# Mutating a nanobody against Mini-ribonuclease 3

Target, Mini-ribonuclease 3 from Bacillota (possibly a single domain): MERFLDIPCDPKELSPLTLAFVGDCVFELFVREKLVCDSNCSVNTLHGKAVQQVCCTAQAQDCKILQPILTEEEIAVLHRGRNAHTHHIPKNASVADYHAATGLEALFGYLYLQSRLPRLRELFQVLQNARENRGEV

Starting nanobody: QVKLEESGGGLVQAGGSLRLSCAASGSTSSLVLMGWFRQAPGKEREFVADILWSDGDTYYADSVKGRFTIYRDNYKNTVYLQMNSLKPEDTAVYYCNADDKVTFESYWGQGTQVTVSS

The two are predicted to dock like this:
């Protein structure tokens, strides 16, 4: 599987925040596709369910779930994305969750721009399995 | 569980050089990424450079590429930042940072002042 566009792009040259800019949409697309294919809900219900999975707290937990199975390359992208915020060292869990969420988005943006959709599907499935094990789906 | 100790900061004239050091101690076996951030007075903290612990892959902010070099000593749990061709704009407190891949925690040093006079 390929990217939507056929424009030359080297994600290794992009900043972590730029990668997260793309990865925000990539991760949300996975979530939204899963939601609409699983159920026939109102759009308002679908928006609420999507927010629950793409909010910073959920994405921060997703980072912890994925770390044991990431390659060194992927770990570097995840951590550089988490560390990309320049305002200050996190002072509470909510701020730390926001930083971690950026790391997850940077990883998804990186893998998408590398045309590594099979890897993205694998990682997303691990996250969905973890949600089932917690009783959230 | 990880302590980071920076050294090597100081006052230098524009065009000069400094080398910063950061020694990691404690539970360091799962550190994956070490590097440097900086914060000038009244400014946001910004990324400077980092190095991947396992293979030594480096990454630099555009503002320091070609002037700064990050490297590690495999035997000392120490990361160095060689800063050449220093400019007044490089004046900041420089913070060492280390990330743990098992706990997903990030550790920070106390900071070392670098002042570049014109």
């Amino acid at each position: 599987m390929e990217r939507f566009l056929d424009i030359p792009c080297d994600p290794k040259e992009l900043s972590p925040l730029t990668l997260a800019f793309v990865g925000d949409c990539v991760f949300e697309l996975f979530v939204r596709e899963k939601l609409v294919c699983d159920s026939n809900c109102s759009v308002n219900t679908l928006h609420g369910k999507a927010v629950q999975q793409v909010c910073c707290t959920a994405q921060a937990q997703d980072c912890k779930i994925l770390q044991p199975i990431l390659t060194e390359e992927e770990i570097a992208v995840l951590h550089r994305g988490r560390n990309a915020h320049t305002h200050h060292i996190p002072k509470n869990a909510s701020v730390a969750d926001y930083h971690a969420a950026t790391g997850l988005e940077a990883l998804f943006g990186y893998l998408y721009l590398q045309s590594r959709l099979p890897r993205l599907r694998e990682l997303f499935q691990v996250l969905q399995n973890a949600r089932e094990n917690r009783g959230e789906v | 569980q990880v302590k980071l100790e920076e050294s090597g900061g100081g006052l230098v004239q524009a065009g000069g050089s400094l080398r910063l050091s950061c020694a990691a101690s404690g539970s360091t076996s799962s550190l994956v990424l070490m590097g440097w951030f900086r914060q000038a007075p009244g400014k946001e903290r910004e990324f400077v450079a980092d190095i991947l612990w396992s293979d030594g892959d480096t990454y630099y902010a555009d503002s320091v590429k070609g002037r700064f070099t990050i490297y590690r000593d495999n035997y000392k749990n120490t990361v160095y930042l060689q800063m050449n061709s220093l400019k007044p704009e490089d004046t900041a407190v420089y913070y060492c940072n280390a990330d743990d891949k098992v706990t997903f925690e990030s550790y920070w040093g106390q900071g070392t002042q670098v002042t570049v006079s014109s």

The site is mostly helical, centred on the target's stretch from Q67 to N83. Initially, the binder's CDR1 touches target I75 and R80, CDR2 reaches P16, E72 and R80, and CDR3 meets Q67, H79, R82 and N83. Numbering is sequential along each chain, with no antibody scheme. All structures and binding outcomes here are computed, and none has been tested experimentally.

## CDR2 beside target R80

Step 1 is Y59E, and predicted binding is better. The binder's tyrosine lies against target P16 and R80, while the glutamate keeps only R80. An acid beside an arginine is reasonable, but no salt bridge forms, so charge is an uncertain explanation. Elsewhere, binder K101 gains a backbone hydrogen bond to Q67, and binder F37 leaves N83. E59 is kept.

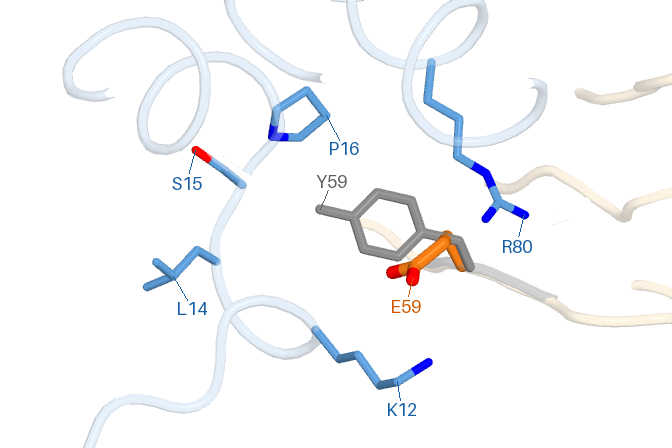
Y59E near target P16 and R80, with the old side chain gray, the new one orange and target residues blue. Here and below, any dashes link polar atoms that lie close in one sampled model; the discussion ignores those that don't recur across predictions.

## CDR3 near target Q67

Step 2 is K101R, and modelled binding improves. Like the lysine, the arginine hydrogen-bonds to target Q67 through its backbone. It also bonds to the backbone of Q67 and L70, forms a salt bridge with E72 and rests against I75. Arginine's broad, hydrogen-donating tip may help in this setting. R101 is carried forward.

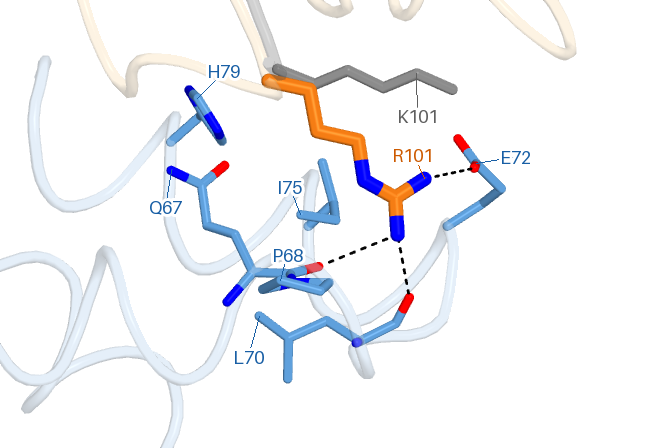
K101R with target Q67, L70, E72 and I75.

Step 3 is F104H, which likely ranks far below the best design so far. The binder's phenylalanine nestles among target C63, K64, Q67, L78, H79, R82 and A100, and its backbone hydrogen-bonds to R82. With histidine, the binder cannot be placed reliably. A smaller, more polar ring probably suits this partly greasy pocket poorly. F104 stays.

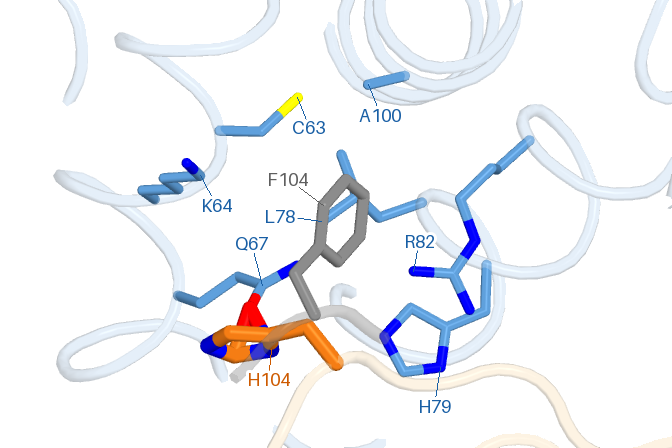
F104H among target C63, K64, Q67, L78, H79, R82 and A100.

## CDR2 and the middle of CDR3

Step 4 combines E59Y and T103N, giving a much weaker predicted binder. Position 59 contacts target R80 either way, and binder 103 trades a graze of K64 for a backbone hydrogen bond to Q67. Binder L33 and K65 gain contacts, but V32 loses H79, L52 loses A76, and D57 loses its backbone bond to R80. That suggests a shifted fit, which cannot be pinned on either mutation. Both are dropped.

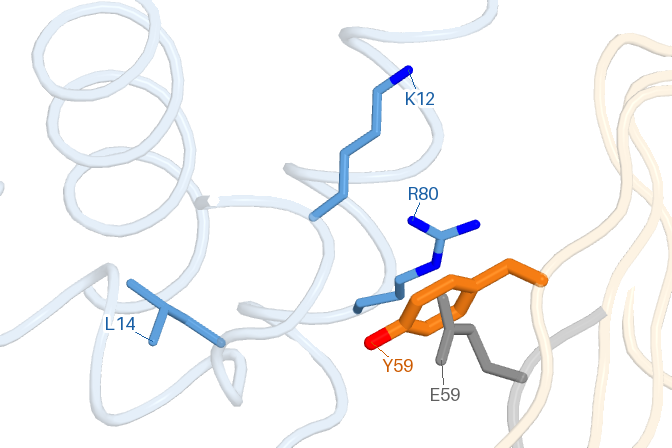
E59Y with target K12, L14 and R80.

Step 5 combines V102Y and T103N, and computed binding is better. Binder V102 has no stable contact, whereas tyrosine brushes target Q67 and P68. Position 103 moves from skimming K64 to skimming Q67 and H79. The firmer gains are nearby: binder D100 makes a backbone hydrogen bond to Q67, E105 a salt bridge with K64, and S106 a hydrogen bond to R82. The pair may settle the loop, although binder V32, L52 and D99 lose contacts. Both mutations are kept, and neither can claim the credit alone.

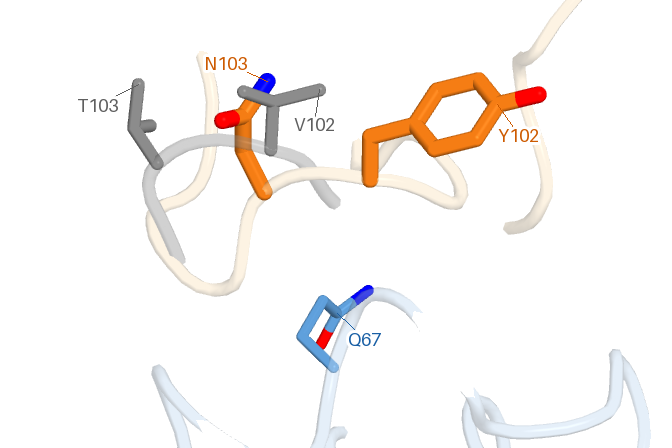
V102Y and T103N beside target Q67.

Step 6 is E105Y, and predicted binding deteriorates sharply. The salt bridge with target K64 disappears, and the tyrosine only grazes R82. Binder D100 and R101 also lose their backbone bonds to Q67, and F104 loses K64. New contacts from binder L33 and L52 do not compensate. The charge pair may hold this part of CDR3 in place, so E105 stays.

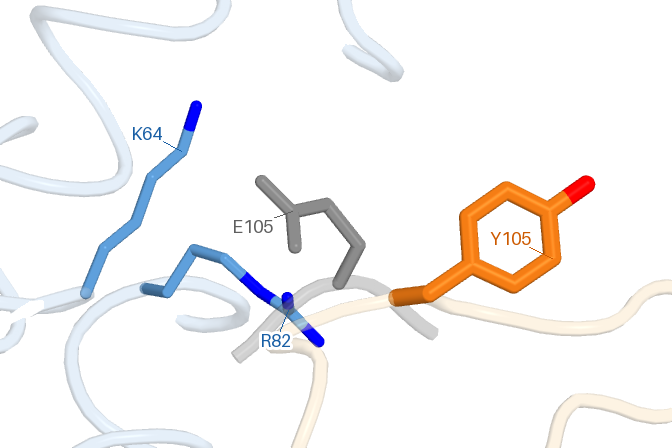
E105Y with target K64 and R82.

Step 7 is Y102T, which likely ranks below the best design so far. Tyrosine lightly touches target Q67 and P68, and threonine only Q67. Binder L33 and E44 gain contacts, but the bridge from E105 to K64 goes. The ring may support the loop's shape better than a small branched side chain like threonine or valine. Y102 remains.

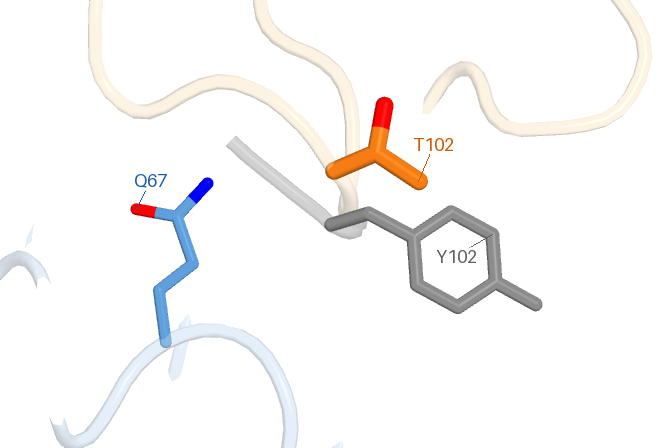
Y102T beside target Q67.

Step 8 is E59Y alone, and this variant is predicted to bind about as well as the best design so far. Tyrosine keeps target R80 and regains P16, while binder D57 loses its backbone bond to R80. Glutamate's earlier advantage thus seems to depend on the rest of the binder. The background has also changed since step 4, so this does not assign that drop to T103N. E59 stays.

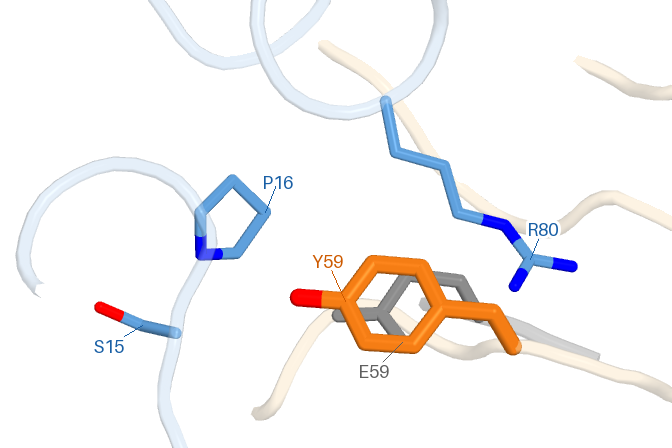
E59Y with target S15, P16 and R80.

Step 9 is R101M, and modelled binding is essentially unaffected. Methionine keeps the backbone hydrogen bond to target Q67 but gives up I75 and the bonds to the P68 and L70 backbone. Binder L33 picks up A76. The arginine already lacks its E72 salt bridge in this background, and its charge appears dispensable here despite step 2. R101 is retained.

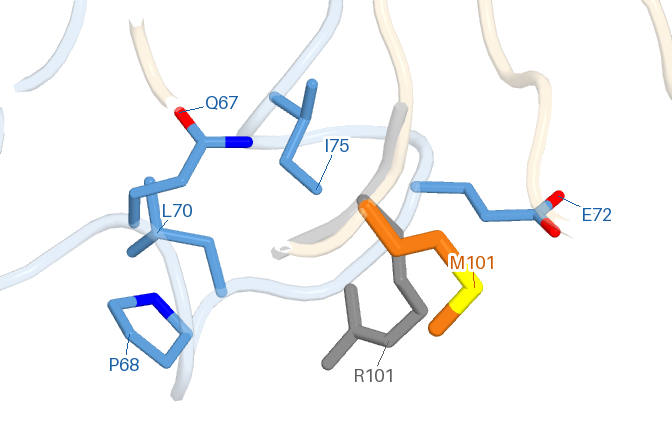
R101M with target Q67, P68, L70, E72 and I75.

## Along the target's E72 to N83 stretch

Step 10 combines V32I and N97F, and predicted binding improves. Binder 32 shifts from target I75 to E72, and position 97 goes from no lasting contact to a light touch on N83. Binder L52 now lies against A76 and R80, and framework E44 reaches V95, while S54 loses its hydrogen bond to E72. The larger nonpolar side chains may make a snugger fit, though their separate effects are unknown. Both are carried forward.

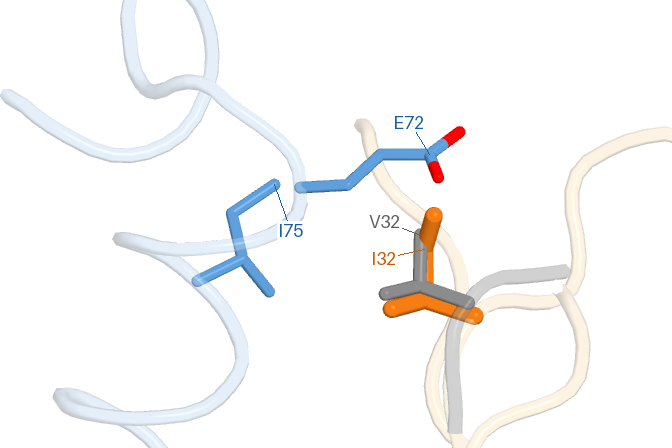
V32I with target E72 and I75.

Step 11 is E59R, which likely ranks alongside the best design so far. Arginine keeps target R80 and adds P16, while binder E44 loses V95. It also puts a positive charge close to R80 at no evident net cost, which argues against a need for an acid here. E59 stays.

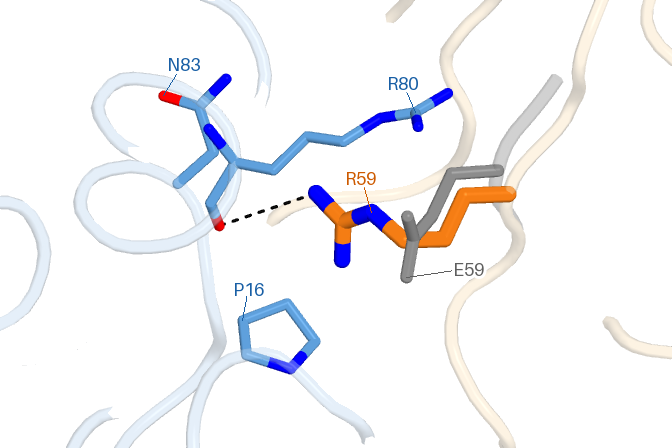
E59R with target P16, R80 and N83.

Step 12 is E59T, and this variant is no different in predicted binding. The short, neutral threonine contacts target R80 just as glutamate does, so neither length nor charge seems critical in this background. E59 is again retained.

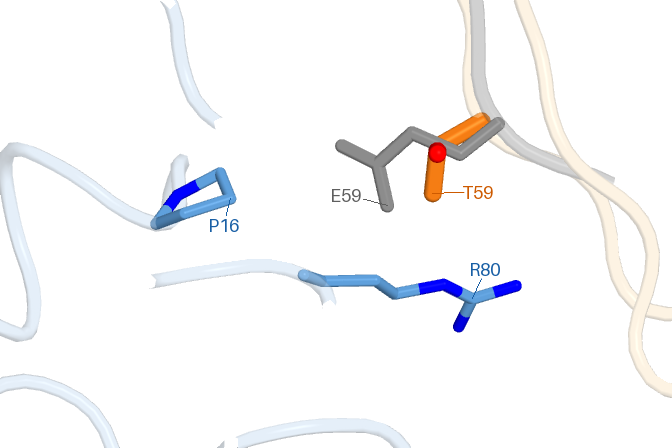
E59T with target P16 and R80.

Step 13 is D99E, and computed binding is worse. Both acids lie against target H79, hydrogen-bond to it and form a salt bridge with R82. Glutamate even adds a hydrogen bond to N83, though binder E44 loses V95. These contacts do not explain the drop, and the extra methylene may simply fit less comfortably. D99 stays.

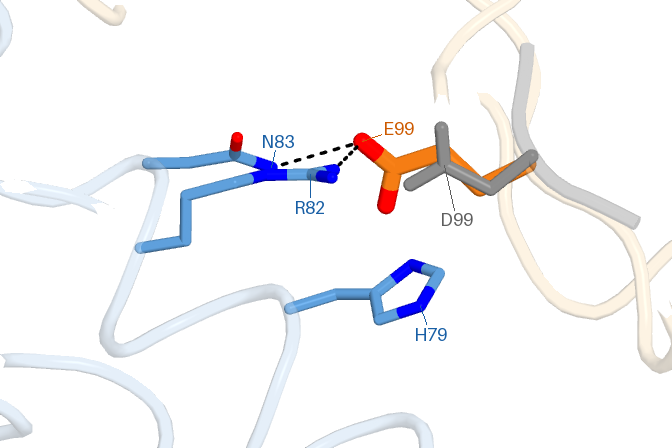
D99E with target H79, R82 and N83.

Step 14 combines L33R and S106N, and predicted binding deteriorates greatly. Beforehand, binder L33 skims target H79, R80 and N83, and S106 hydrogen-bonds to R82. Afterwards, no trustworthy bound arrangement emerges. A bulky cation near R80 could be responsible, as could disturbing the R82 bond, or both. Neither mutation is kept.

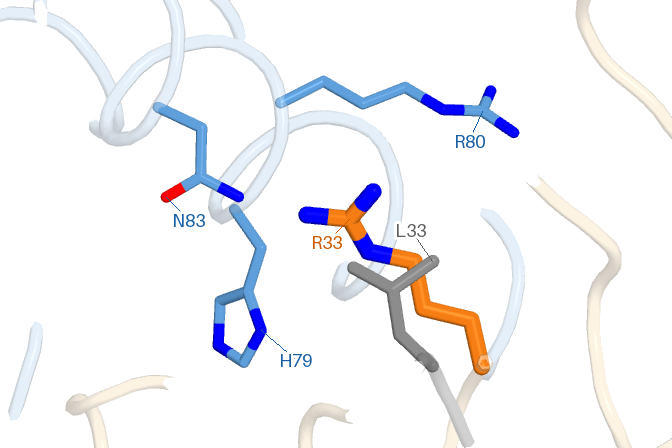
L33R with target H79, R80 and N83.

Step 15 is F97L, which likely ranks below the best design so far. Both side chains only graze target N83, so the contacts give no clear reason. The ring may help shape the binder's own surface. F97 remains.

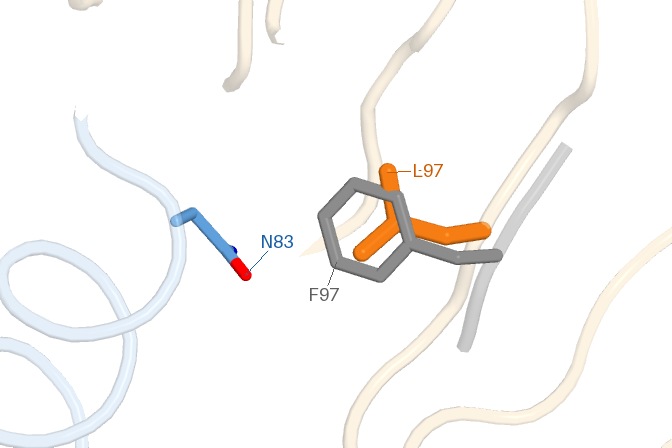
F97L beside target N83.

Step 16 is L52F, and this variant is expected to bind about as well as the best design so far. Leucine sits against target A76 and R80, whereas phenylalanine covers E72, E73 and A76. Binder I32 and L33 gain A76 and E59 gains P16, while E44 loses V95. The extra bulk seems to redistribute contacts without a net benefit, and L52 stays.

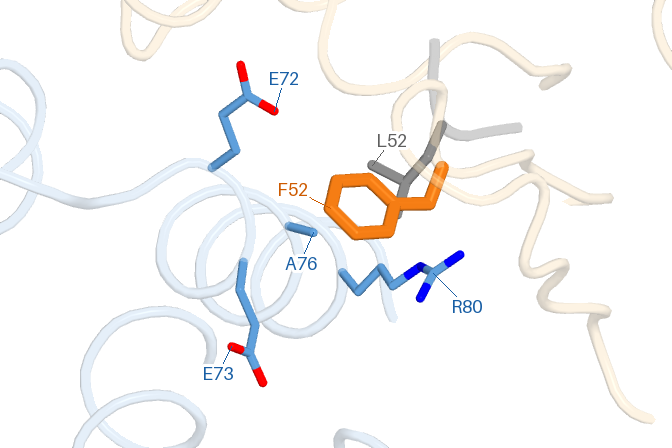
L52F with target E72, E73, A76 and R80.

## What this target wants from a binder

The best design overall comes from step 10 and carries V32I, Y59E, N97F, K101R, V102Y and T103N. It is predicted to bind far better than the start, with a confidently modelled interface.

Final nanobody: QVKLEESGGGLVQAGGSLRLSCAASGSTSSLILMGWFRQAPGKEREFVADILWSDGDTEYADSVKGRFTIYRDNYKNTVYLQMNSLKPEDTAVYYCFADDRYNFESYWGQGTQVTVSS

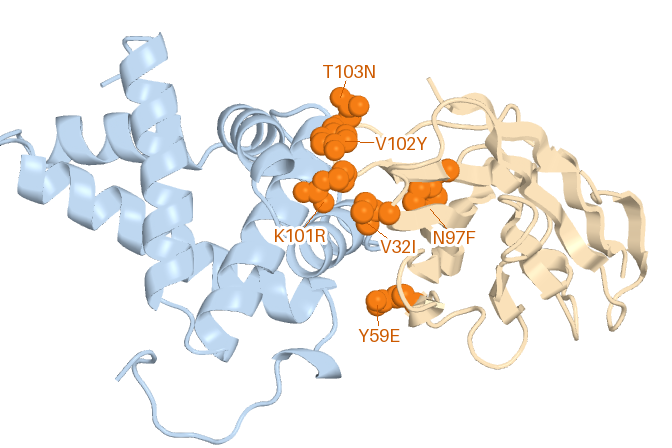
The final complex, with the target pale blue, the binder pale orange and side chains that differ from the start as orange spheres.

The predictions favor an interface carried largely by CDR3: phenylalanine at 104 in the pocket around target L78 and A100, a short acid at 99 against H79 and R82, and glutamate at 105 paired with K64. Binder 100 and 101 hold Q67 through their backbones, and S106 bonds to R82. Aromatic rings are preferred at 97 and 102, despite their light contact with the target.

In CDR2, binder D50 and D57 form salt bridges with target R80, although neither was varied. Position 52 accepts leucine or phenylalanine against A76. In the later designs, 59 tolerates acidic, basic, aromatic or small polar side chains, and 101 accepts methionine as well as arginine.

The models argue most strongly against histidine at 104, tyrosine at 105, and the pairs L33R with S106N and E59Y with T103N, the latter tried only alongside V102. They also disfavor lengthening D99 or replacing the rings at 97 and 102 with smaller side chains.